# Fitting a nanobody to a Sphingomonas response regulator

A patch of nonpolar side chains interspersed with polar groups poses a double problem: a binder must cover the greasy surface without stranding the hydrogen-bonding groups beside it. Here such a patch spans helices and loops of a Sphingomonas response regulator, possibly a single domain of the protein. All structures and binding outcomes below come from computation, not experiment.

Target sequence: MRNGYGNTILVVDDEERIRSIIGEHLDECGFKTVLACNGDDALLLVKKCPEIDLIITDVKMPGILNGFDFIESALASRPTLRTIIMSGFTDEAETRRHVAQRFLIKPFTMSYLENEVYGLLEIDS

Starting nanobody: QVQLVESGGGLAQAGGSLRLSCAASGRTSSNYIFAWFRQPPGKEREFVAAGLFGYDITYYADSVKGRFTISRDNAKNTVYLQMNSLKPEDTAVYYCAATDVFAGRGGPGFDYWGQGTQVTVSS

Modelled complex:
């Protein structure tokens, strides 16, 4: 059953193909998705789009803000946002895991991501 | 439904090279992730490399970046791990794994696993 209706998710990753896979899957779940390729643009979208309920972001991205910095800045302005970080295997990612509510190590399946999103949004699945 | 068989392991000297093969049989698609994991002696199994080849996406553990390359030969339905600049800490049983990125089970695991191939790197 696809129960994403009424929720908007921001997906932030500089890798276009990863953004597309995640975005297409979440759209099939019924979510509205907003896409960004870096943390600086993502923060502007959080400011402009109050309907964003949940953020999924990569850690390493070009620009001024990495994913941890982006999440911290977004939560400072909107503490009710739900947050997921996607990461590779690095020591920095492990020490800052607490910055987001969920921490997913790449690679992962879309079913795994979907289950974490449903859990954060408290959607019965 | 998918069977995976690793080969190409063996004994190598530090600084040397090996190429591992993972032959896949059964139904796979461009939506499959293929991965290599390894289990060093007395340690937990750890991620090495993965490919979602239908989307030209690859992932590497930091410890192997620049030294290992994952690739696929579509004609042979075989995934490779080219291992260069080998170090003694690369000694492990190497496992091939696969899962469908969309239809796979919920959770962090891979659905299909090979039996493993031993790689030993001496000083």
């Amino acid at each position: 059953m696809r129960n994403g209706y009424g929720n908007t998710i921001l997906v932030v990753d500089d890798e276009e193909r990863i953004r597309s896979i995640i975005g297409e899957h979440l759209d099939e779940c019924g979510f509205k998705t907003v896409l960004a390729c870096n943390g600086d643009d993502a923060l502007l979208l959080v400011k402009k789009c109050p309907e964003i309920d949940l953020i999924i972001t990569d850690v390493k991205m070009p620009g001024i803000l990495n994913g941890f910095d982006f999440i911290e800045s977004a939560l400072a302005s909107r503490p009710t946002l739900r947050t997921i970080i996607m990461s590779g295997f690095t020591d920095e990612a492990e020490t800052r895991r607490h910055v987001a509510q969920r921490f997913l190590i790449k690679p992962f399946t879309m079913s795994y991501l979907e289950n974490e999103v449903y859990g954060l949004l408290e959607i019965d699945s | 439904q998918v069977q995976l068989v690793e080969s190409g392991g063996g004994l190598a000297q530090a600084g040397g090279s090996l190429r591992l093969s993972c032959a896949a049989s059964g139904r796979t698609s461009s939506n499959y992730i293929f991965a290599w994991f390894r289990q060093p002696p007395g340690k937990e199994r750890e991620f090495v490399a993965a490919g979602l080849f239908g989307y030209d996406i690859t992932y590497y553990a930091d410890s192997v970046k620049g030294r290992f390359t994952i690739s696929r030969d579509n004609a042979k339905n075989t995934v490779y791990l080219q291992m260069n600049s080998l170090k003694p800490e690369d000694t492990a049983v190497y496992y091939c794994a696969a899962t469908d990125v969309f239809a796979g089970r919920g959770g962090p695991g891979f659905d299909y696993w090979g039996q493993g191939t031993q790689v030993t790197v001496s000083s």

Numbering is sequential along each chain, rather than following an antibody scheme. At the start, the binder's I33, F47, A50 and Y59 gather around the target's P107, while CDR2 also meets the helix bearing target R17, I18 and I21. CDR3 lies against target M110, S111 and Y112. Each step makes one change to the binder's running best and is compared with it.

## 1. A103S

A103S, in CDR3, outperforms the starting design in silico. The alanine has no steady contact, and the serine only grazes the target's S111. Next door, the hydrogen bond from binder F102 to S111 now joins the two backbones. A small polar residue may help the loop settle, though the contacts offer little explanation. S103 is carried forward.

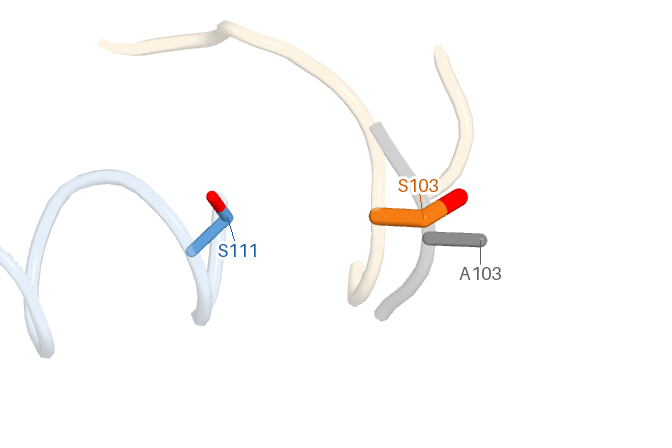
A103S beside target S111, with the old side chain in gray, the new one in orange and target residues in blue, as in all close-ups. Throughout, dashed lines are the polar contacts of just the one model drawn; the description keeps to bonds found in a majority of the models.

## 2. G106F

Changing CDR3's G106 to phenylalanine is predicted to impair binding. The glycine skims the target's T109 and Y112, whereas the ring rests on target P107 and F108, and binder P108 loses its packing against target Y112. Making room for the ring may cost the loop more than the new contacts repay. G106 stays.

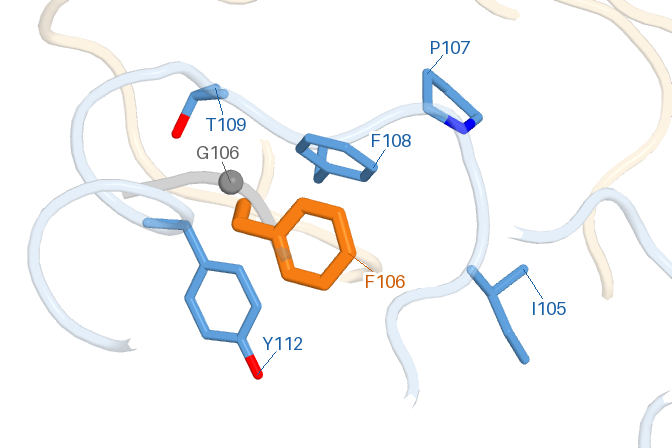
G106F with target I105, P107, F108, T109 and Y112.

## 3. G107I

G107I, one position along CDR3, leaves predicted binding about the same. The glycine lightly touches target F108, T109 and Y112. Isoleucine packs against Y112, but binder P108 stops doing so. This looks like an even trade of one nonpolar partner for another, and the running best keeps G107.

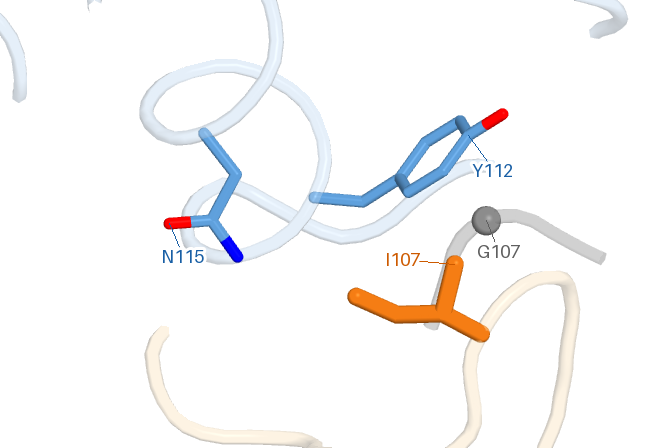
G107I near target Y112 and N115, with the old binder superposed on the new pose.

## 4. G106P

With G106P, the design outperforms the running best in silico by a wide margin. Proline replaces glycine's glancing contacts with packing against the target's S111. Binder F102 still hydrogen-bonds to S111, though no longer backbone to backbone, and binder K65 comes near the like-charged target K60. The compact side chain probably fits a space beside S111 well enough to outweigh any repulsion, and may also steady the loop. P106 joins the running best.

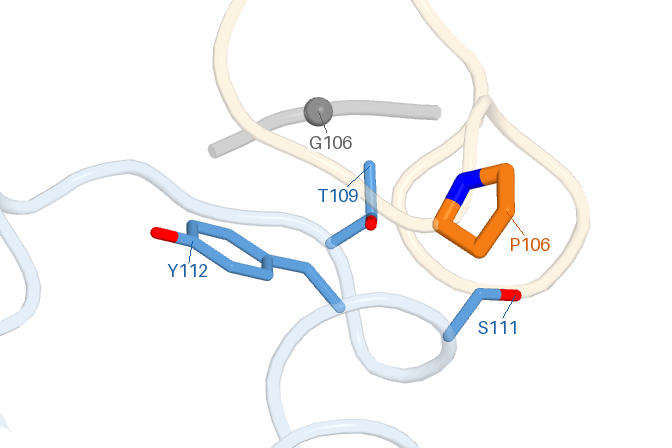
G106P with target T109, S111 and Y112, the old binder overlaid on the new pose.

## 5. D111A

D111A, near the end of the binder's CDR3, is predicted to impair binding severely. The aspartate has no steady contact with the target, yet without it the model cannot place the binder with confidence. Interface contacts do not explain this; the aspartate may help hold CDR3 in shape. It is retained.

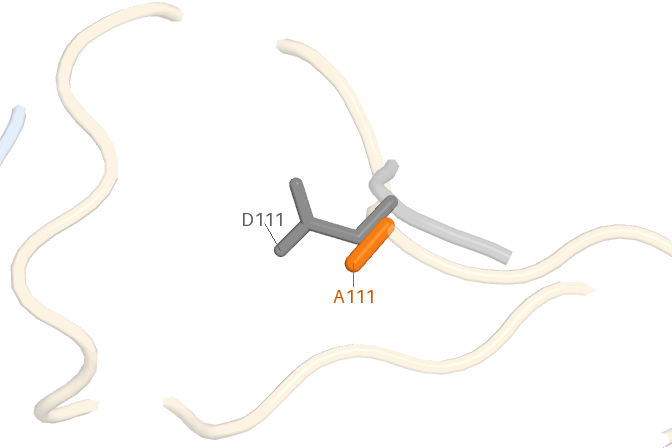
The binder's D111A change, with no target residue close enough to be drawn.

## 6. P106I

P106I performs on a par with the running best in silico. Isoleucine keeps the packing on target S111 and also reaches target N115, while the backbone hydrogen bond to S111 passes from binder F102 to R105. Proline's ring is thus apparently not essential, since another aliphatic side chain can fill the space. P106 remains.

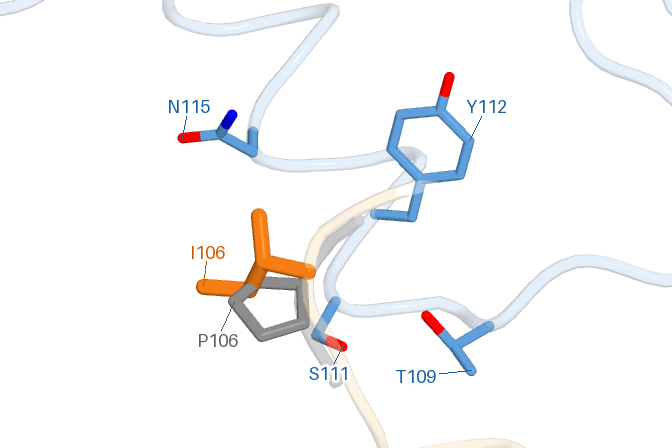
P106I among target T109, S111, Y112 and N115.

## 7. F102K

Lysine in place of CDR3's F102 underperforms sharply in silico. The phenylalanine covers the target's I21 and M110. Lysine keeps the backbone hydrogen bond to target S111 but makes neither packing contact, and binder I57 also lets go of target I18. A flexible, charged chain is probably a poor cover for this nonpolar surface. F102 is kept.

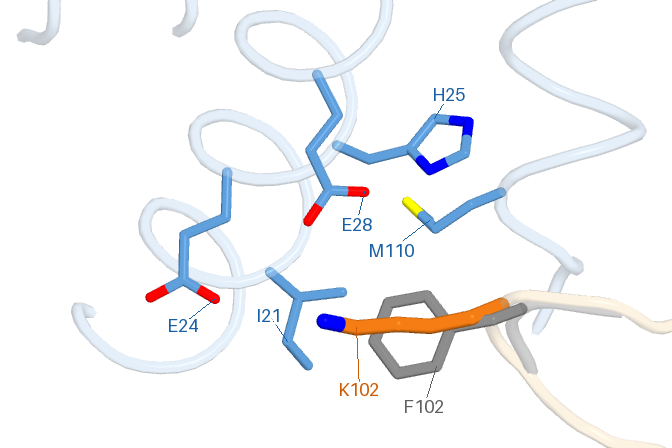
F102K with target I21, E24, H25, E28 and M110.

## 8. V101G

A large loss of binding is predicted for V101G, in CDR3. The valine's backbone hydrogen-bonds to the backbone of target M110, and the glycine variant yields no reliable binding pose. Glycine could in principle form the same bond, so the side chain probably matters by supplying nonpolar bulk or restraining the backbone. The change is dropped.

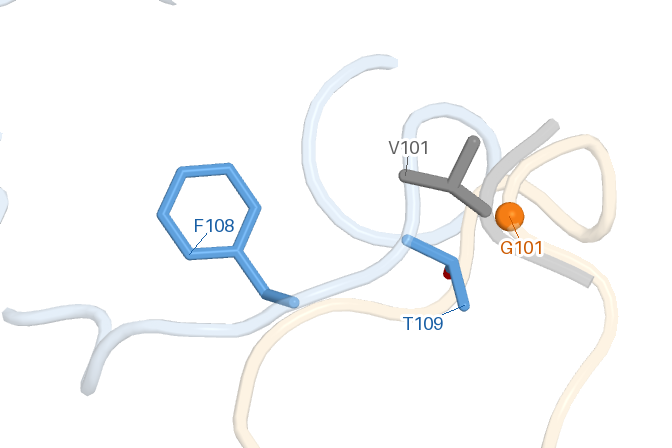
V101G near target F108 and T109, with the variant placed on the earlier design's pose.

## 9. V101L

V101L is predicted to improve binding. Leucine preserves the backbone pairing with target M110 and adds packing against target I21 and M110, the same pair that binder F102 covers. The hydrogen bond to target S111 moves from binder F102 to R105. Leucine's longer reach likely buries surface that valine leaves open. L101 is carried forward.

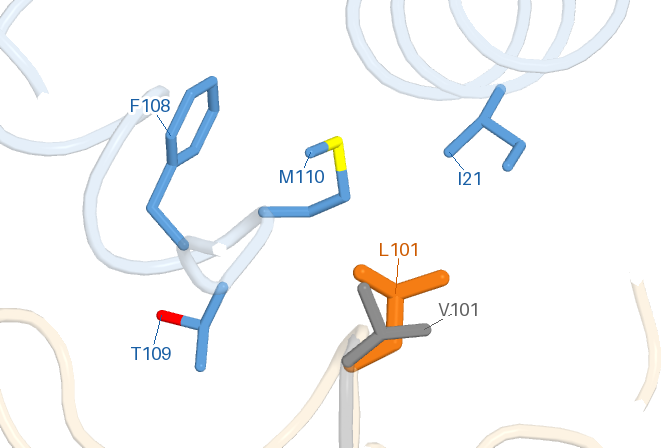
V101L with target I21, F108, T109 and M110.

## 10. Y59W

Y59W, in CDR2, makes no appreciable difference in silico. Both rings lie against the target's K106 and P107, and the larger one finds no further partner. Either aromatic face seems adequate here, and Y59 stays.

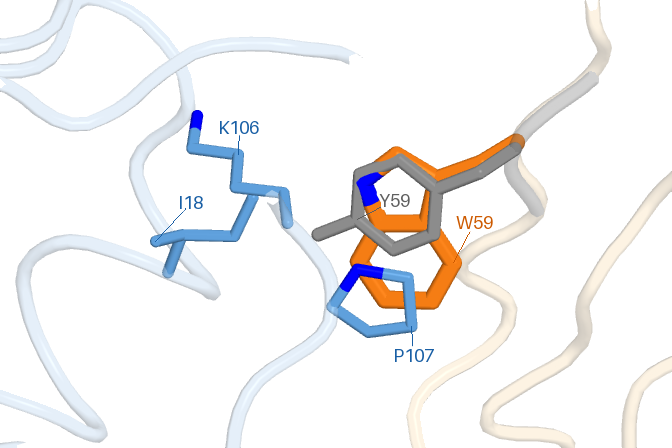
Y59W beside target I18, K106 and P107.

## 11. D56W

Predicted binding holds level with D56W, also in CDR2. The aspartate forms a salt bridge with target R17 in the starting design, but in the running best it bonds to R17 through its backbone. Tryptophan does the same, which probably explains why so different a side chain is tolerated. D56 remains.

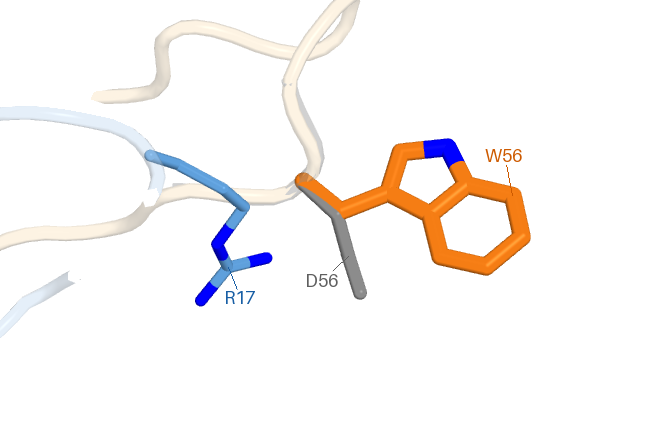
D56W next to target R17.

## 12. L101Q

L101Q underperforms the running best heavily in silico. Glutamine keeps the backbone bond to target M110, adds one to S111 and rests on T109, but gives up leucine's packing on I21 and M110. Binder R105 loses its bond to target T109, and P106 leaves S111. New packing by binder D56, Y59 and F102, on target R17, I18 and H25 respectively, does not compensate. A polar amide seems ill suited to this hydrophobic spot, even with an extra hydrogen bond. L101 is retained.

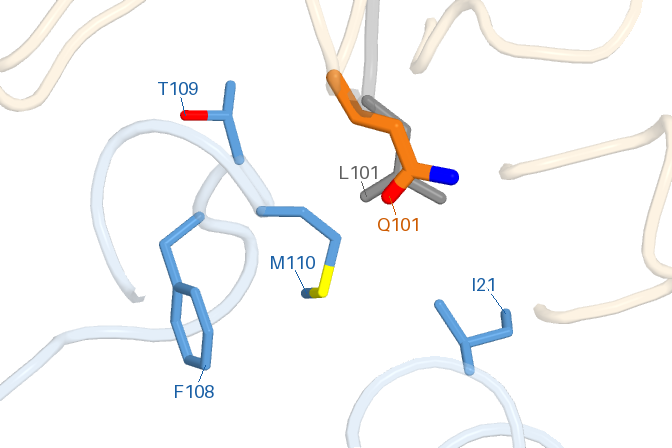
L101Q with target I21, F108, T109 and M110.

## 13. G104A

Adding a methyl group to CDR3 through G104A is predicted to impair binding. Glycine's backbone hydrogen-bonds to target S111, which alanine merely brushes. Binder R105 loses its bonds to target T109 and S111, and F102 comes off target I21, although S103 gains a bond to S111 and P106 reaches target N115. These scattered shifts suggest that the turn needs glycine's small size or backbone freedom. G104 stays.

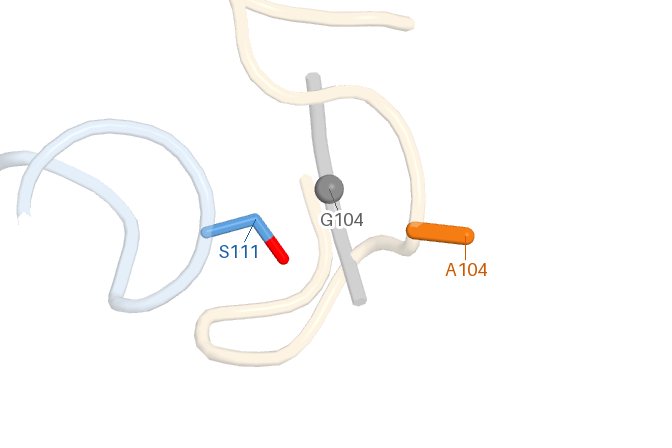
G104A beside target S111, with the old binder superposed on the new pose.

## 14. P106Y

P106Y underperforms in silico. Tyrosine gives up proline's contact with target S111, packs against target P107, F108 and Y112, and hydrogen-bonds to the backbone of target I105. As with phenylalanine in step 2, more contacts do not bring a better prediction. Aromatic rings here appear to seek a different surface, perhaps at some cost to the loop's fit. P106 is kept.

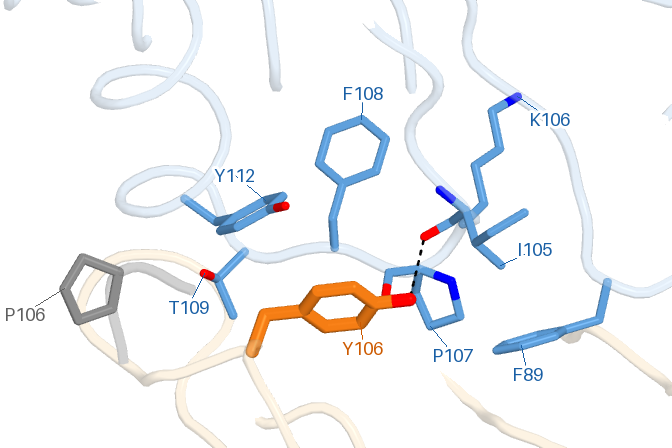
P106Y with target F89, I105, K106, P107, F108, T109 and Y112, the old binder overlaid on the new pose.

## 15. F102S

F102S is predicted to impair binding greatly. With the ring that covers target I21 and M110 reduced to a small polar group, the model finds no dependable placement for the binder. Together with the lysine result, this points to a need for a large hydrophobic side chain. The running best keeps F102.

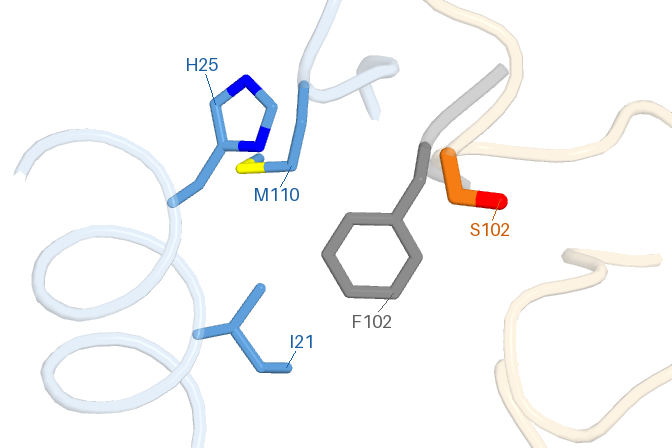
F102S near target I21, H25 and M110, with the variant placed on the earlier design's pose.

## 16. S103N

In silico, S103N roughly matches the running best. Asparagine, like serine, only grazes target S111, and the backbone hydrogen bond to S111 returns from binder R105 to F102. The position seems to accept either small polar residue. S103 remains.

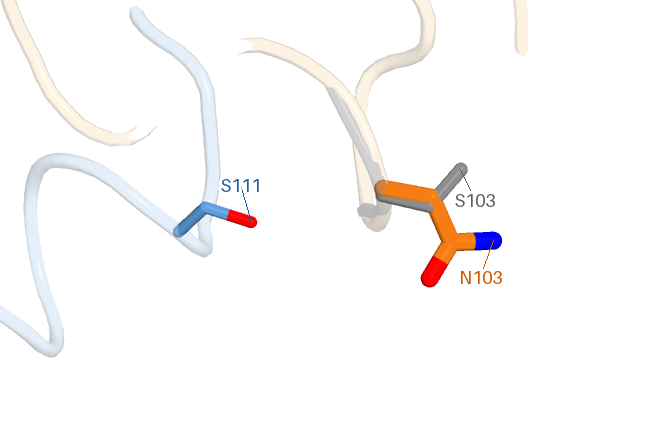
S103N beside target S111.

## 17. P106G

Restoring glycine through P106G underperforms the running best in silico. Packing on target S111 gives way to faint contact with T109 and Y112. Binder R105 loses its bonds to target T109 and S111, while F102 regains a backbone pairing with S111. This agrees with step 4 and suggests that a side chain seated against S111 still helps with L101 present. P106 stays.

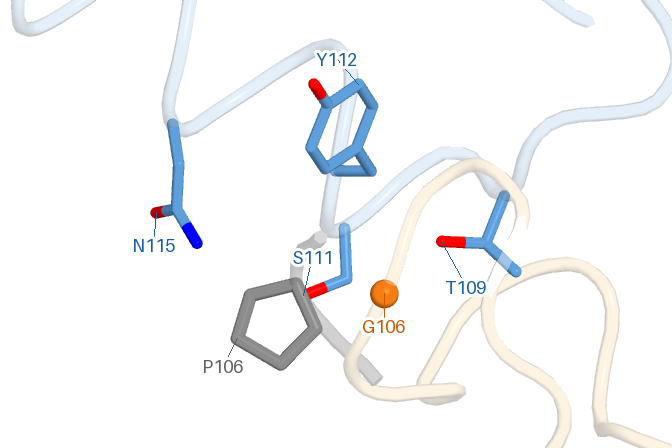
P106G among target T109, S111, Y112 and N115.

## What this target wants from a binder

The best design overall carries V101L, A103S and G106P, all in CDR3. It far outperforms the starting design in silico, and its interface is predicted with confidence.

Final nanobody: QVQLVESGGGLAQAGGSLRLSCAASGRTSSNYIFAWFRQPPGKEREFVAAGLFGYDITYYADSVKGRFTISRDNAKNTVYLQMNSLKPEDTAVYYCAATDLFSGRPGPGFDYWGQGTQVTVSS

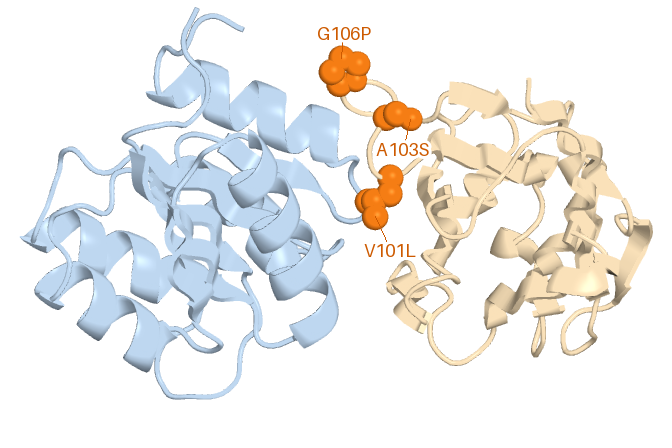
The final complex, with the target in pale blue, the binder in pale orange and the side chains that differ from the start as orange spheres.

The predictions favor hydrophobic cover over the target's I21 and M110. Leucine does best of the residues tried at binder position 101, and phenylalanine at 102. Glycine or glutamine at 101, and lysine or serine at 102, bring large predicted losses.

Along the target's T109, M110 and S111, the modelled hydrogen bonds come from the binder's backbone, at L101, G104 and R105. The predictions favor a loop with a small polar residue at 103, glycine at 104, and proline or isoleucine at 106 to rest against target S111. They disfavor aromatic rings at 106 and support keeping binder D111, despite its lack of steady target contact.

Elsewhere, binder I33, A50, L52 and Y59 enclose target P107, Y55 and I57 lie along the helix bearing target R17, I18 and I21, and binder P108 meets target Y112. Of these binder positions only 59 is varied, so the importance of the others is untested. Larger side chains at binder 56, 59 and 107 are tolerated without predicted gain. Above all, the predictions favor nonpolar side chains that fit without disturbing CDR3's backbone hydrogen bonds, and warn against shrinking them or making them polar where they face the target's I21 and M110.